The target is a YlxR domain-containing protein from Corynebacterium.

Target sequence: MNQMSDSAVSTADQSPASEEPIRTCIATKTRKPQSQLLRIVLDPSDRSTLVADPRRRAAGRGAWITPTLDALELALKRHAFQRALKVSTPVDAGHVRKYLEAITAPRPDR

Starting nanobody, numbered sequentially along the chain: QVQLVESGGGLVQAEGSLRLSCLVSGDILSTNTMGWYRQAPGKQREFVARINSYDEIAYADSVRGRFTISKDNSKKTLYLQMGSLQPEDTAVYYCRLPSVDGYWGQGTQVTVSS

Predicted structure:
């Protein structure tokens, strides 16, 4: 009996990330496991303020970006949030920018 | 836990001024976008003003030029300075933290007499 076990044990090891959902970054259009992306939603009451949702708890439509300041700025420049979140008004990215600064600081070579 | 406590409402004559305050718990004010909203009797709640942690500000068209949003991080307080008040500004004014959970203060009544 060659084992399902040999291959399956090796592949079923300690890294379930390979089976997680794949999402498209709205800034770069690249596909990545969702653990490598940040989910962003709109505040339901003003439909303009972007809110970081790293625990993926918010109901409703979300957008996914690579969690870098460069990706945020590219998405803002291209109005990608408006398309992904189906709004036509300008968005406020201050909360998300502050969140990204916190998780990427310090950036010693920037 | 988030706490938002509005104060400063009251009765004021038309063309008068009033300053609203919102005391915000923790370091929420320095790291988040905060906003003011209002609800007049029989109307839906509407956006008034918003300021983010980079001091970028937005106003509703109906209040631009008359109202000023500001904040003082050391006092953990968000402000709305309201000038040239008109009877149409009569409403309950709410402080809000946009977030996944979304938080509102209890509201403070502003009444502008003609």
């Amino acid at each position: 009996m060659n084992q399902m076990s040999d291959s399956a044990v090796s592949t079923a090891d300690q890294s379930p990330a390979s089976e997680e959902p794949i999402r498209t970054c709205i800034a770069t259009k690249t596909r990545k496991p969702q653990s490598q992306l940040l989910r962003i939603v709109l505040d339901p009451s003003d439909r303009s303020t972007l809110v970081a949702d790293p625990r993926r708890r918010a109901a409703g439509r979300g957008a996914w970006i690579t969690p870098t300041l460069d990706a945020l700025e590219l998405a803002l420049k291209r109005h990608a949030f408006q398309r992904a979140l189906k709004v036509s008004t300008p968005v406020d990215a201050g909360h998300v920018r502050k969140y990204l600064e916190a998780i990427t600081a310090p950036r010693p070579d920037r | 836990q988030v706490q938002l406590v509005e104060s400063g409402g009251g009765l004021v004559q038309a063309e008068g001024s009033l300053r609203l305050s919102c005391l915000v718990s923790g370091d929420i004010l320095s790291t988040n976008t905060m906003g003011w909203y209002r609800q007049a009797p029989g109307k839906q709640r509407e956006f008034v003003a918003r300021i983010n942690s980079y001091d970028e500000i937005a106003y509703a068209d109906s209040v631009r030029g008359r109202f000023t949003i500001s904040k003082d991080n050391s006092k953990k307080t968000l402000y709305l300075q309201m000038g040239s008040l008109q009877p149409e500004d009569t409403a309950v004014y709410y402080c809000r933290l946009p977030s996944v959970d979304g938080y509102w203060g209890q509201g403070t009544q502003v009444t502008v007499s003609s």

No binding has been measured; all structures and outcomes described here are computed predictions.

## Trial 1: Positions 52, 54 and 56

Substituting the binder's asparagine 52 to phenylalanine, tyrosine 54 to phenylalanine and glutamate 56 to methionine is predicted to be highly detrimental to binding relative to the starting design, which remains the baseline.

All three positions lie in CDR2. In the baseline, Asn52 hydrogen-bonds to target Asp92 and rests against Gly94, Tyr54 lies along the target helix from Gly94 to Glu101, and Glu56 sits near the like-charged Asp92. The variant cannot be placed reliably on the target. A ring at 52 may be too bulky and cannot supply the hydrogen bond, but the three effects are inseparable here.

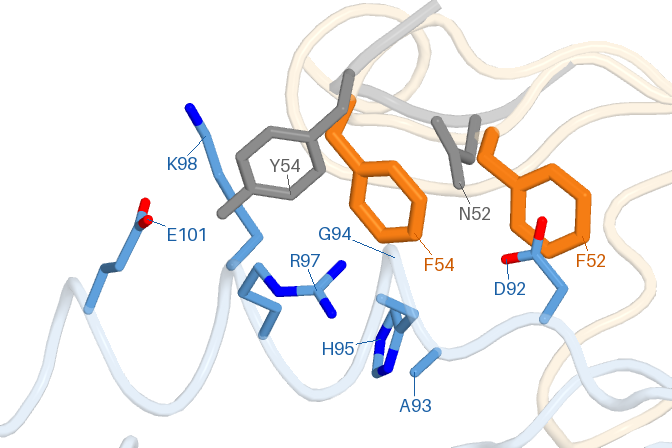
Tyrosine 54 and asparagine 52 to phenylalanine, overlaid on the baseline pose near target Asp92 and Gly94, with old side chains gray, new ones orange and target residues blue. In every panel, a dashed line is a polar contact in that particular model; the text counts only contacts that most of the models share.

## Trial 2: Positions 58, 99 and 100

Changing alanine 58 to threonine, serine 99 to glycine and valine 100 to isoleucine is predicted to enhance affinity over the baseline. The variant becomes the new baseline.

In CDR3, Ser99 only grazes target Asp43 and Val51, whereas Gly99 forms a backbone hydrogen bond to Asp43, perhaps because losing the side chain lets the loop approach. The longer Ile100 keeps valine's contacts with target Asp53 and Ala58 and exchanges Arg57 for Val51, a suitably nonpolar partner. The binder's Pro98 loosens against Asp43, and its CDR2 position 58 makes no lasting contact either way. The CDR3 pair plausibly explains the gain, though neither substitution is isolated.

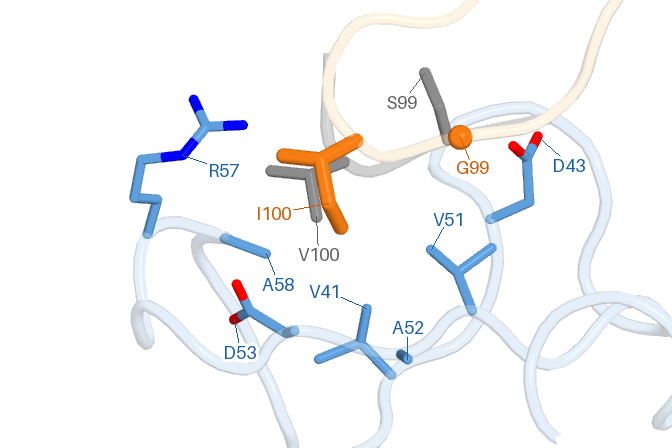
Valine 100 to isoleucine and serine 99 to glycine, with target Asp43, Val51, Asp53 and Ala58.

## Trial 3: Positions 50, 98 and 99

With arginine 50 to tyrosine, proline 98 to tyrosine and glycine 99 to isoleucine, the variant is expected to bind far less strongly than the baseline.

The binder's Arg50, in CDR2, forms salt bridges to target Asp46 and Asp92 and hydrogen bonds to Ser48 and Thr49. Tyrosine lacks the charge for this acidic site, and the two larger CDR3 residues may crowd the approach to Asp43. No dependable binding arrangement emerges, and the baseline stands.

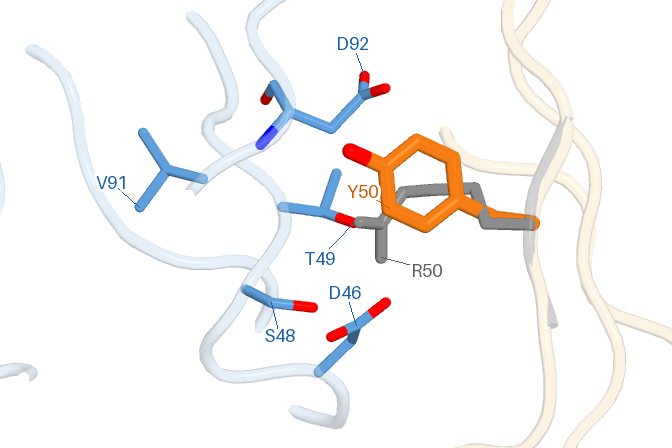
Arginine 50 to tyrosine, overlaid on the baseline pose, with target Asp46, Ser48, Thr49 and Asp92.

## Trial 4: Position 98

Proline 98 to alanine is predicted to be highly beneficial for binding relative to the baseline, and is carried forward.

The binder's Pro98 brushes target Asp43, Thr49 and His95, and alanine brushes only Asp43 and His95. Elsewhere, the binder's Tyr54 settles against target Lys98. These modest changes do not explain so large a gain. Removing the proline ring may free the CDR3 backbone to seat the whole binder better.

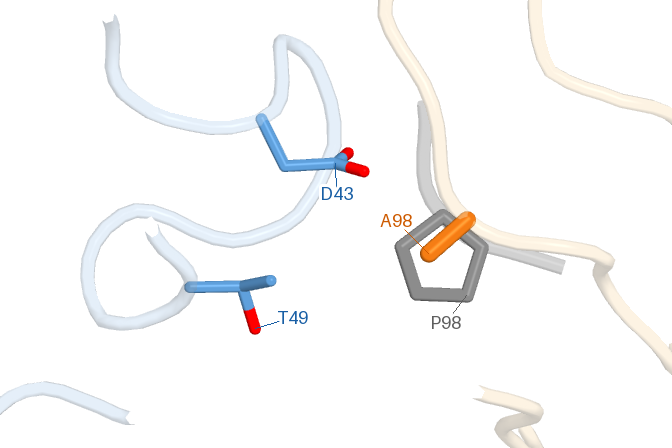
Proline 98 to alanine, with target Asp43 and Thr49.

## Trial 5: Position 99

Glycine 99 to proline is predicted to reduce affinity sharply compared with the baseline, which is retained.

The binder's Gly99 hydrogen-bonds through its backbone to target Asp43. Proline has no amide hydrogen to donate and restricts the loop's shape, and either property could explain why the modelled complex becomes unreliable.

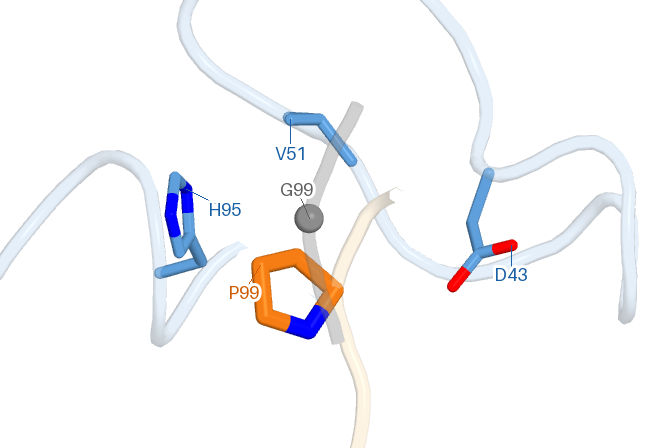
Glycine 99 to proline, with target Asp43, Val51 and His95.

## Trial 6: Positions 31 and 98

The variant carrying threonine 31 to serine and alanine 98 to aspartate binds, in the prediction, far less strongly than the baseline and is set aside.

The binder's Thr31, in CDR1, has only a glancing contact with target Lys98, so serine seems to give up little. Aspartate at 98 would bring a negative charge near target Asp43. Repulsion is the likelier cause, although the variant's placement is too uncertain to show it.

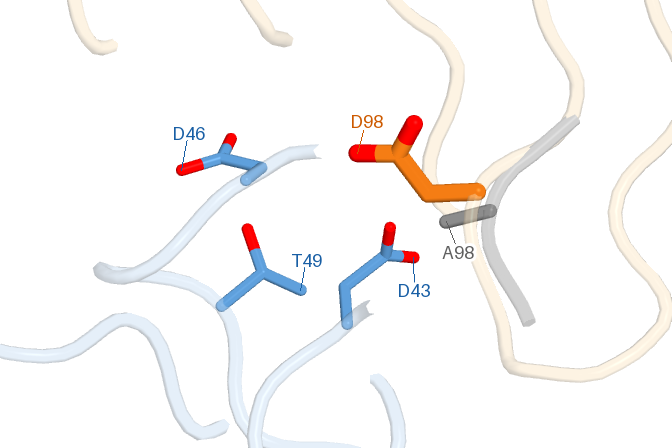
Alanine 98 to aspartate, overlaid on the baseline pose, with target Asp43, Asp46 and Thr49.

## Trial 7: Positions 58, 100 and 101

Substituting threonine 58 to glycine, isoleucine 100 to valine and aspartate 101 to glycine is expected to be strongly detrimental to binding, so the baseline is unchanged.

The modelled interface thins at several points. Val100 retains target Ala58 but loses Val51 and Asp53, and Gly101 gives up the salt bridge to target Arg57. The binder's position 58 loses a faint contact with Asp92, and its framework residue Tyr37 no longer hydrogen-bonds to Asp46. Any of these losses could contribute.

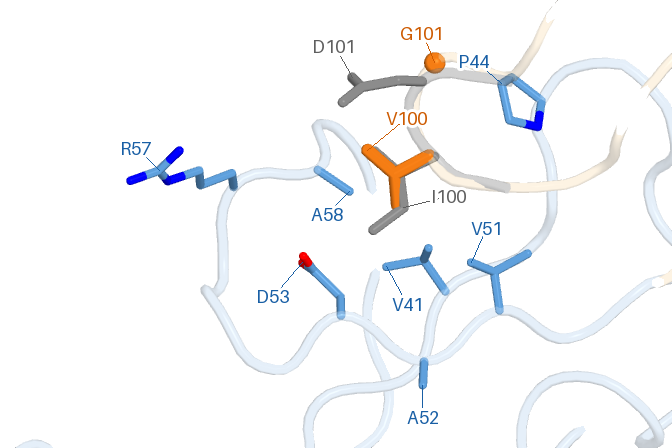
Isoleucine 100 to valine and aspartate 101 to glycine, with target Val51, Asp53, Arg57 and Ala58.

## Trial 8: Positions 54 and 98

Tyrosine 54 to lysine with alanine 98 to leucine is predicted to lower affinity greatly compared with the baseline. Neither is kept.

The binder's Tyr54 covers target Gly94, Arg97, Lys98 and Glu101, hydrogen-bonding to Glu101 and the Lys98 backbone. Lysine would replace this flat ring with a flexible cation beside two basic residues, while leucine may overfill the space near target Asp43. The prediction settles on no trustworthy complex.

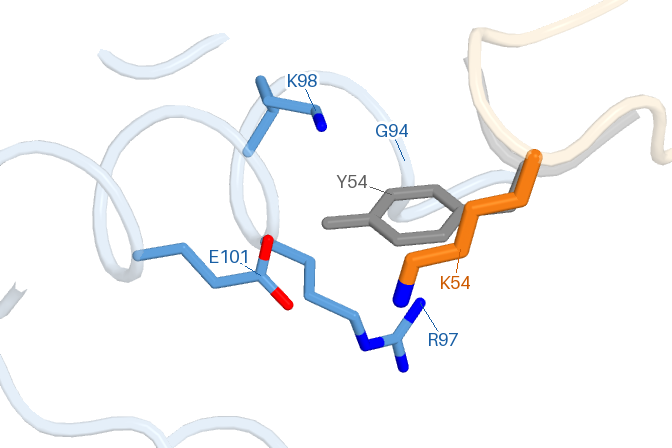
Tyrosine 54 to lysine, overlaid on the baseline pose, with target Gly94, Arg97, Lys98 and Glu101.

## Trial 9: Positions 52, 56 and 96

With asparagine 52 to arginine, glutamate 56 to aspartate and arginine 96 to asparagine, computed binding is much weaker than that of the baseline, which stays in place.

The binder's Arg96, in CDR3, pairs with target Asp43 and leans on Ser45, and asparagine cannot replace that salt bridge. Arginine at 52 could complement target Asp92 but may be too long for the site beside Gly94. Aspartate at 56 keeps the negative charge. With the variant's position unresolved, the cause remains open.

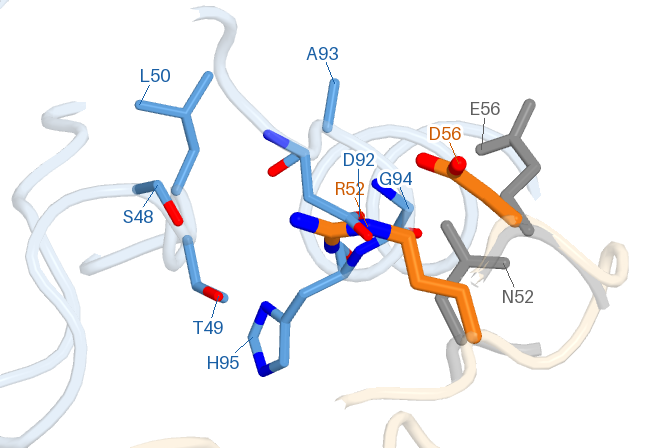
Asparagine 52 to arginine and glutamate 56 to aspartate, overlaid on the baseline pose, with target Asp92 and Gly94.

## Trial 10: Positions 50 and 100

Arginine 50 to serine with isoleucine 100 to asparagine is predicted to be very detrimental to binding relative to the baseline, and is not adopted.

Serine has neither the reach nor the charge to link target Asp46 and Asp92. Asparagine puts a polar amide where isoleucine meets the nonpolar target residues Val51 and Ala58. Two separate anchors are probably compromised, and no convincing complex forms.

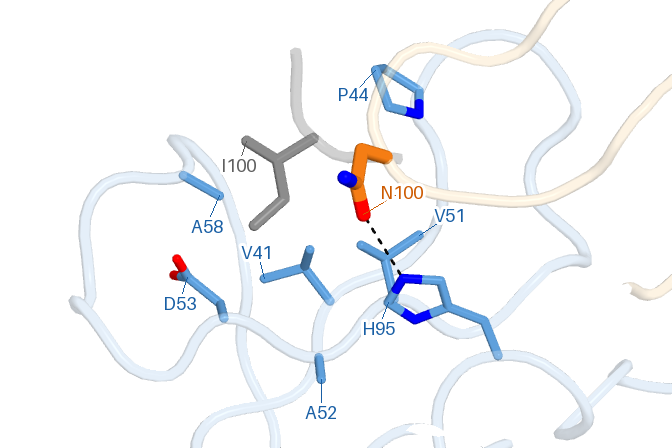
Isoleucine 100 to asparagine, with target Val51, Asp53 and Ala58.

## Trial 11: Positions 50 and 96

Changing arginine 50 to glutamine and arginine 96 to histidine is predicted to reduce affinity steeply, leaving the baseline as it is.

Between them, these binder arginines engage target Asp43, Asp46 and Asp92. Glutamine and histidine can form hydrogen bonds but are shorter and largely uncharged. The lack of a well-defined complex suggests that polarity alone does not satisfy this acidic surface.

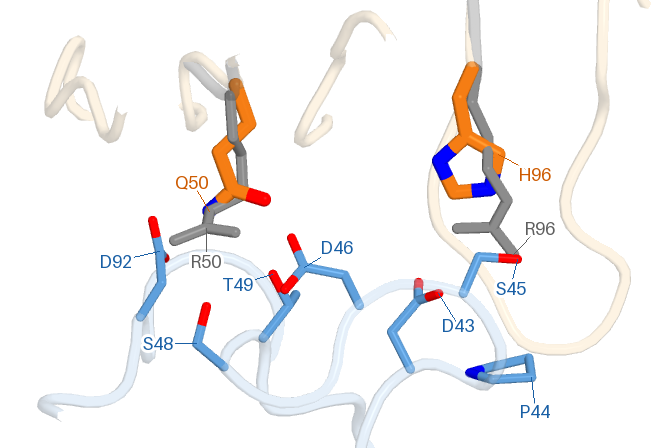
Arginine 50 to glutamine and arginine 96 to histidine, overlaid on the baseline pose, with target Asp43, Asp46 and Asp92.

## Trial 12: Positions 50, 54 and 101

The variant with arginine 50 to leucine, tyrosine 54 to aspartate and aspartate 101 to glutamate is modelled to bind much less strongly than the baseline and is discarded.

Leucine offers no partner for target Asp46 or Asp92. Aspartate at 54 removes the ring from the helix and brings a like charge near target Glu101. Glutamate at binder position 101 could still pair with Arg57, but the complex is too poorly defined to judge this.

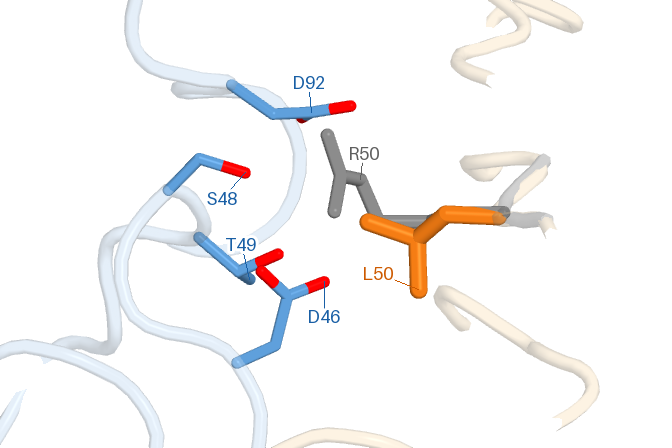
Arginine 50 to leucine, overlaid on the baseline pose, with target Asp46 and Asp92.

## Trial 13: Positions 50, 53 and 54

Substituting arginine 50 to tyrosine, serine 53 to arginine and tyrosine 54 to leucine is predicted to be severely detrimental to binding. The baseline is kept.

Position 50 again loses its charge. The binder's Ser53 lightly contacts target Gly94 and Lys98, where arginine could meet crowding and repulsion, and leucine at 54 offers the helix less flat surface. The prediction cannot place this variant securely or distinguish these effects.

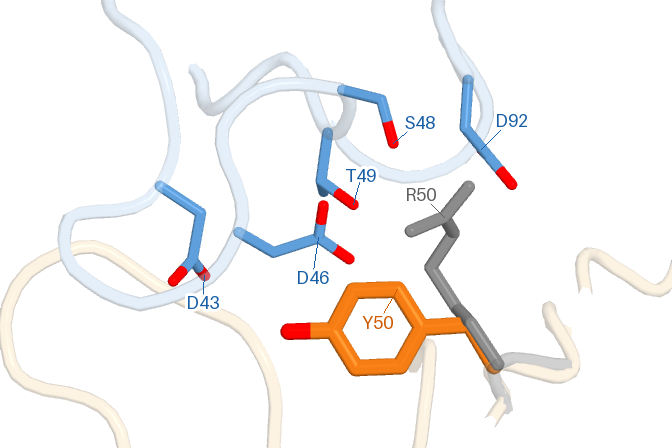
Arginine 50 to tyrosine, overlaid on the baseline pose, with target Asp43, Asp46 and Asp92.

## Trial 14: Positions 50 and 98

Arginine 50 to glutamine with alanine 98 to aspartate is expected to cut affinity drastically compared with the baseline, and the pair is dropped.

The substitutions remove a positive charge facing target Asp46 and Asp92 and add a negative one near Asp43. Both plausibly erode charge complementarity, and no reliable fit is found.

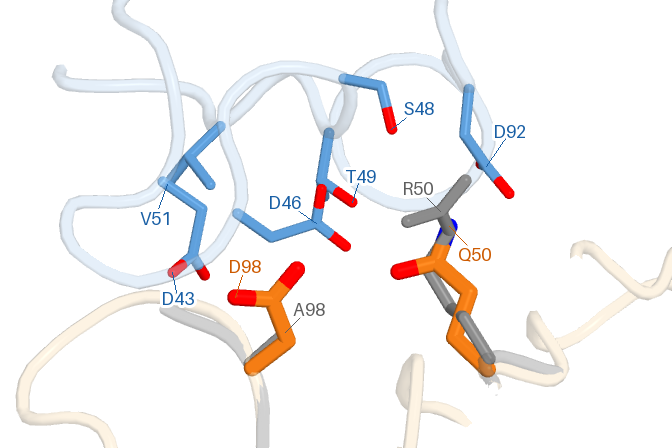
Arginine 50 to glutamine and alanine 98 to aspartate, overlaid on the baseline pose, with target Asp43, Asp46 and Asp92.

## Trial 15: Position 50

The arginine 50 to tyrosine variant is predicted to bind far more weakly than the baseline, which is retained.

This substitution alone leaves the complex unresolved, so it would suffice to account for trials 3 and 13. A tyrosine hydroxyl evidently cannot replace a charged guanidinium group spanning target Asp46 and Asp92. Lost charge would also fit the results for variants carrying serine, glutamine or leucine here.

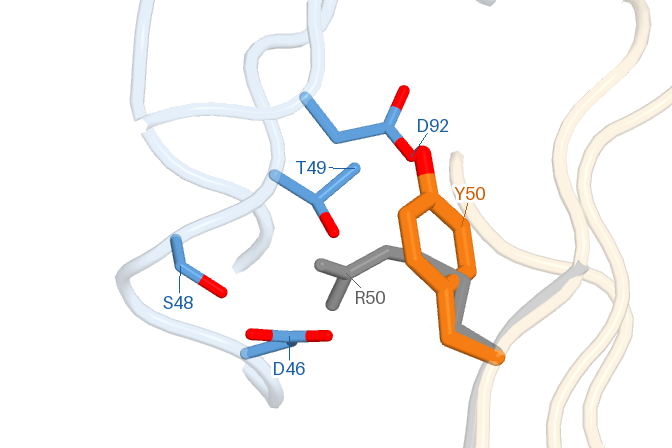
Arginine 50 to tyrosine, overlaid on the baseline pose, with target Asp46, Ser48, Thr49 and Asp92.

## Trial 16: Positions 56 and 99

Glutamate 56 to aspartate with glycine 99 to glutamate is predicted to be highly detrimental to binding relative to the baseline. Neither is carried forward.

Position 56 remains acidic near target Asp92. Glutamate at 99 adds bulk and negative charge where the binder's backbone meets target Asp43. That seems the greater disturbance, though there is no dependable structure to confirm it.

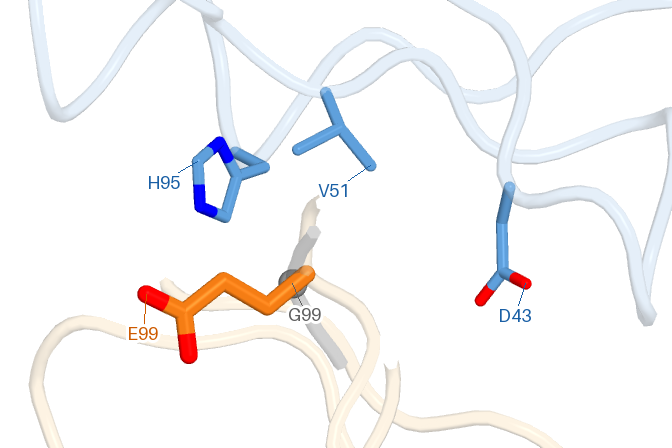
Glycine 99 to glutamate, with target Asp43, Val51 and His95.

## Trial 17: Positions 31 and 54

Threonine 31 to glutamate with tyrosine 54 to phenylalanine is predicted to enhance affinity compared with the baseline, and both are kept.

Where the binder's Thr31 only skims target Lys98, Glu31 lies against it and forms a salt bridge. Phe54 loses tyrosine's hydrogen bonds but still covers target Gly94, Arg97, Lys98 and Glu101. The new ion pair probably supplies the gain, although it is not tested alone. The ring at 54 appears to matter more than the hydroxyl, which points to position 52 or 56 as the problem in trial 1.

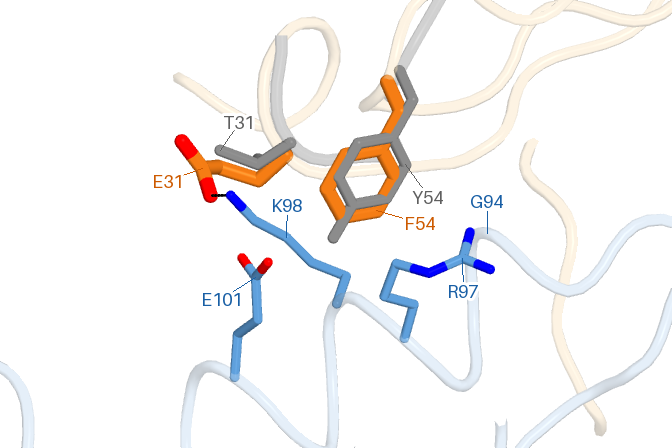
Tyrosine 54 to phenylalanine and threonine 31 to glutamate, with target Gly94, Arg97, Lys98 and Glu101.

## What the predictions favor

The best design combines the substitutions of trials 2, 4 and 17. It has a confidently modelled interface and is predicted to bind far better than the starting nanobody.

Final sequence: QVQLVESGGGLVQAEGSLRLSCLVSGDILSENTMGWYRQAPGKQREFVARINSFDEITYADSVRGRFTISKDNSKKTLYLQMGSLQPEDTAVYYCRLAGIDGYWGQGTQVTVSS

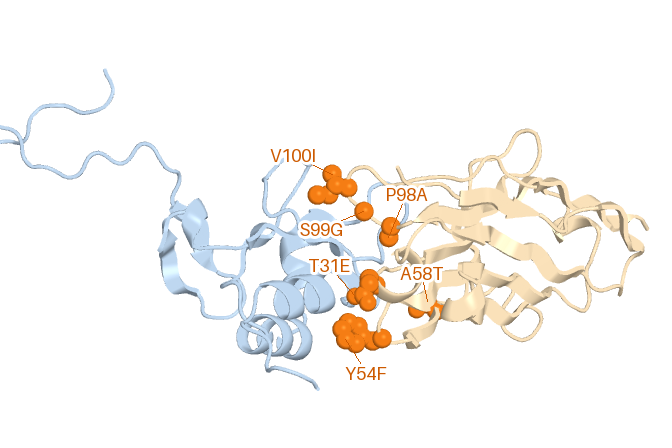
The final complex, with the target pale blue, the binder pale orange and side chains that differ from the start as orange spheres.

The predictions favor positive charge against the target's acidic loops. The binder's Arg50, which bridges Asp46 and Asp92, is the best-supported requirement, and its Arg96 pairs with Asp43. Around them, the binder's Tyr37 and Asn52 hydrogen-bond to Asp46 and Asp92 respectively, and its Trp104 rests on Ser45.

At the edges the charges reverse, with binder Glu31 meeting target Lys98 and binder Asp101 meeting target Arg57. An aromatic ring at binder position 54 suits the target helix, and isoleucine at 100 suits the patch formed by target Val51 and Ala58. Beside target Asp43, the favored CDR3 residues are small: alanine at 98 and glycine at 99.

The clearest things to avoid are replacing Arg50 and placing proline at 98 or 99. On the weaker evidence of combined substitutions, the predictions also disfavor bulky or acidic residues at 98 and 99, large residues at 52, nonaromatic residues at 54, and loss of the charges at 96 and 101.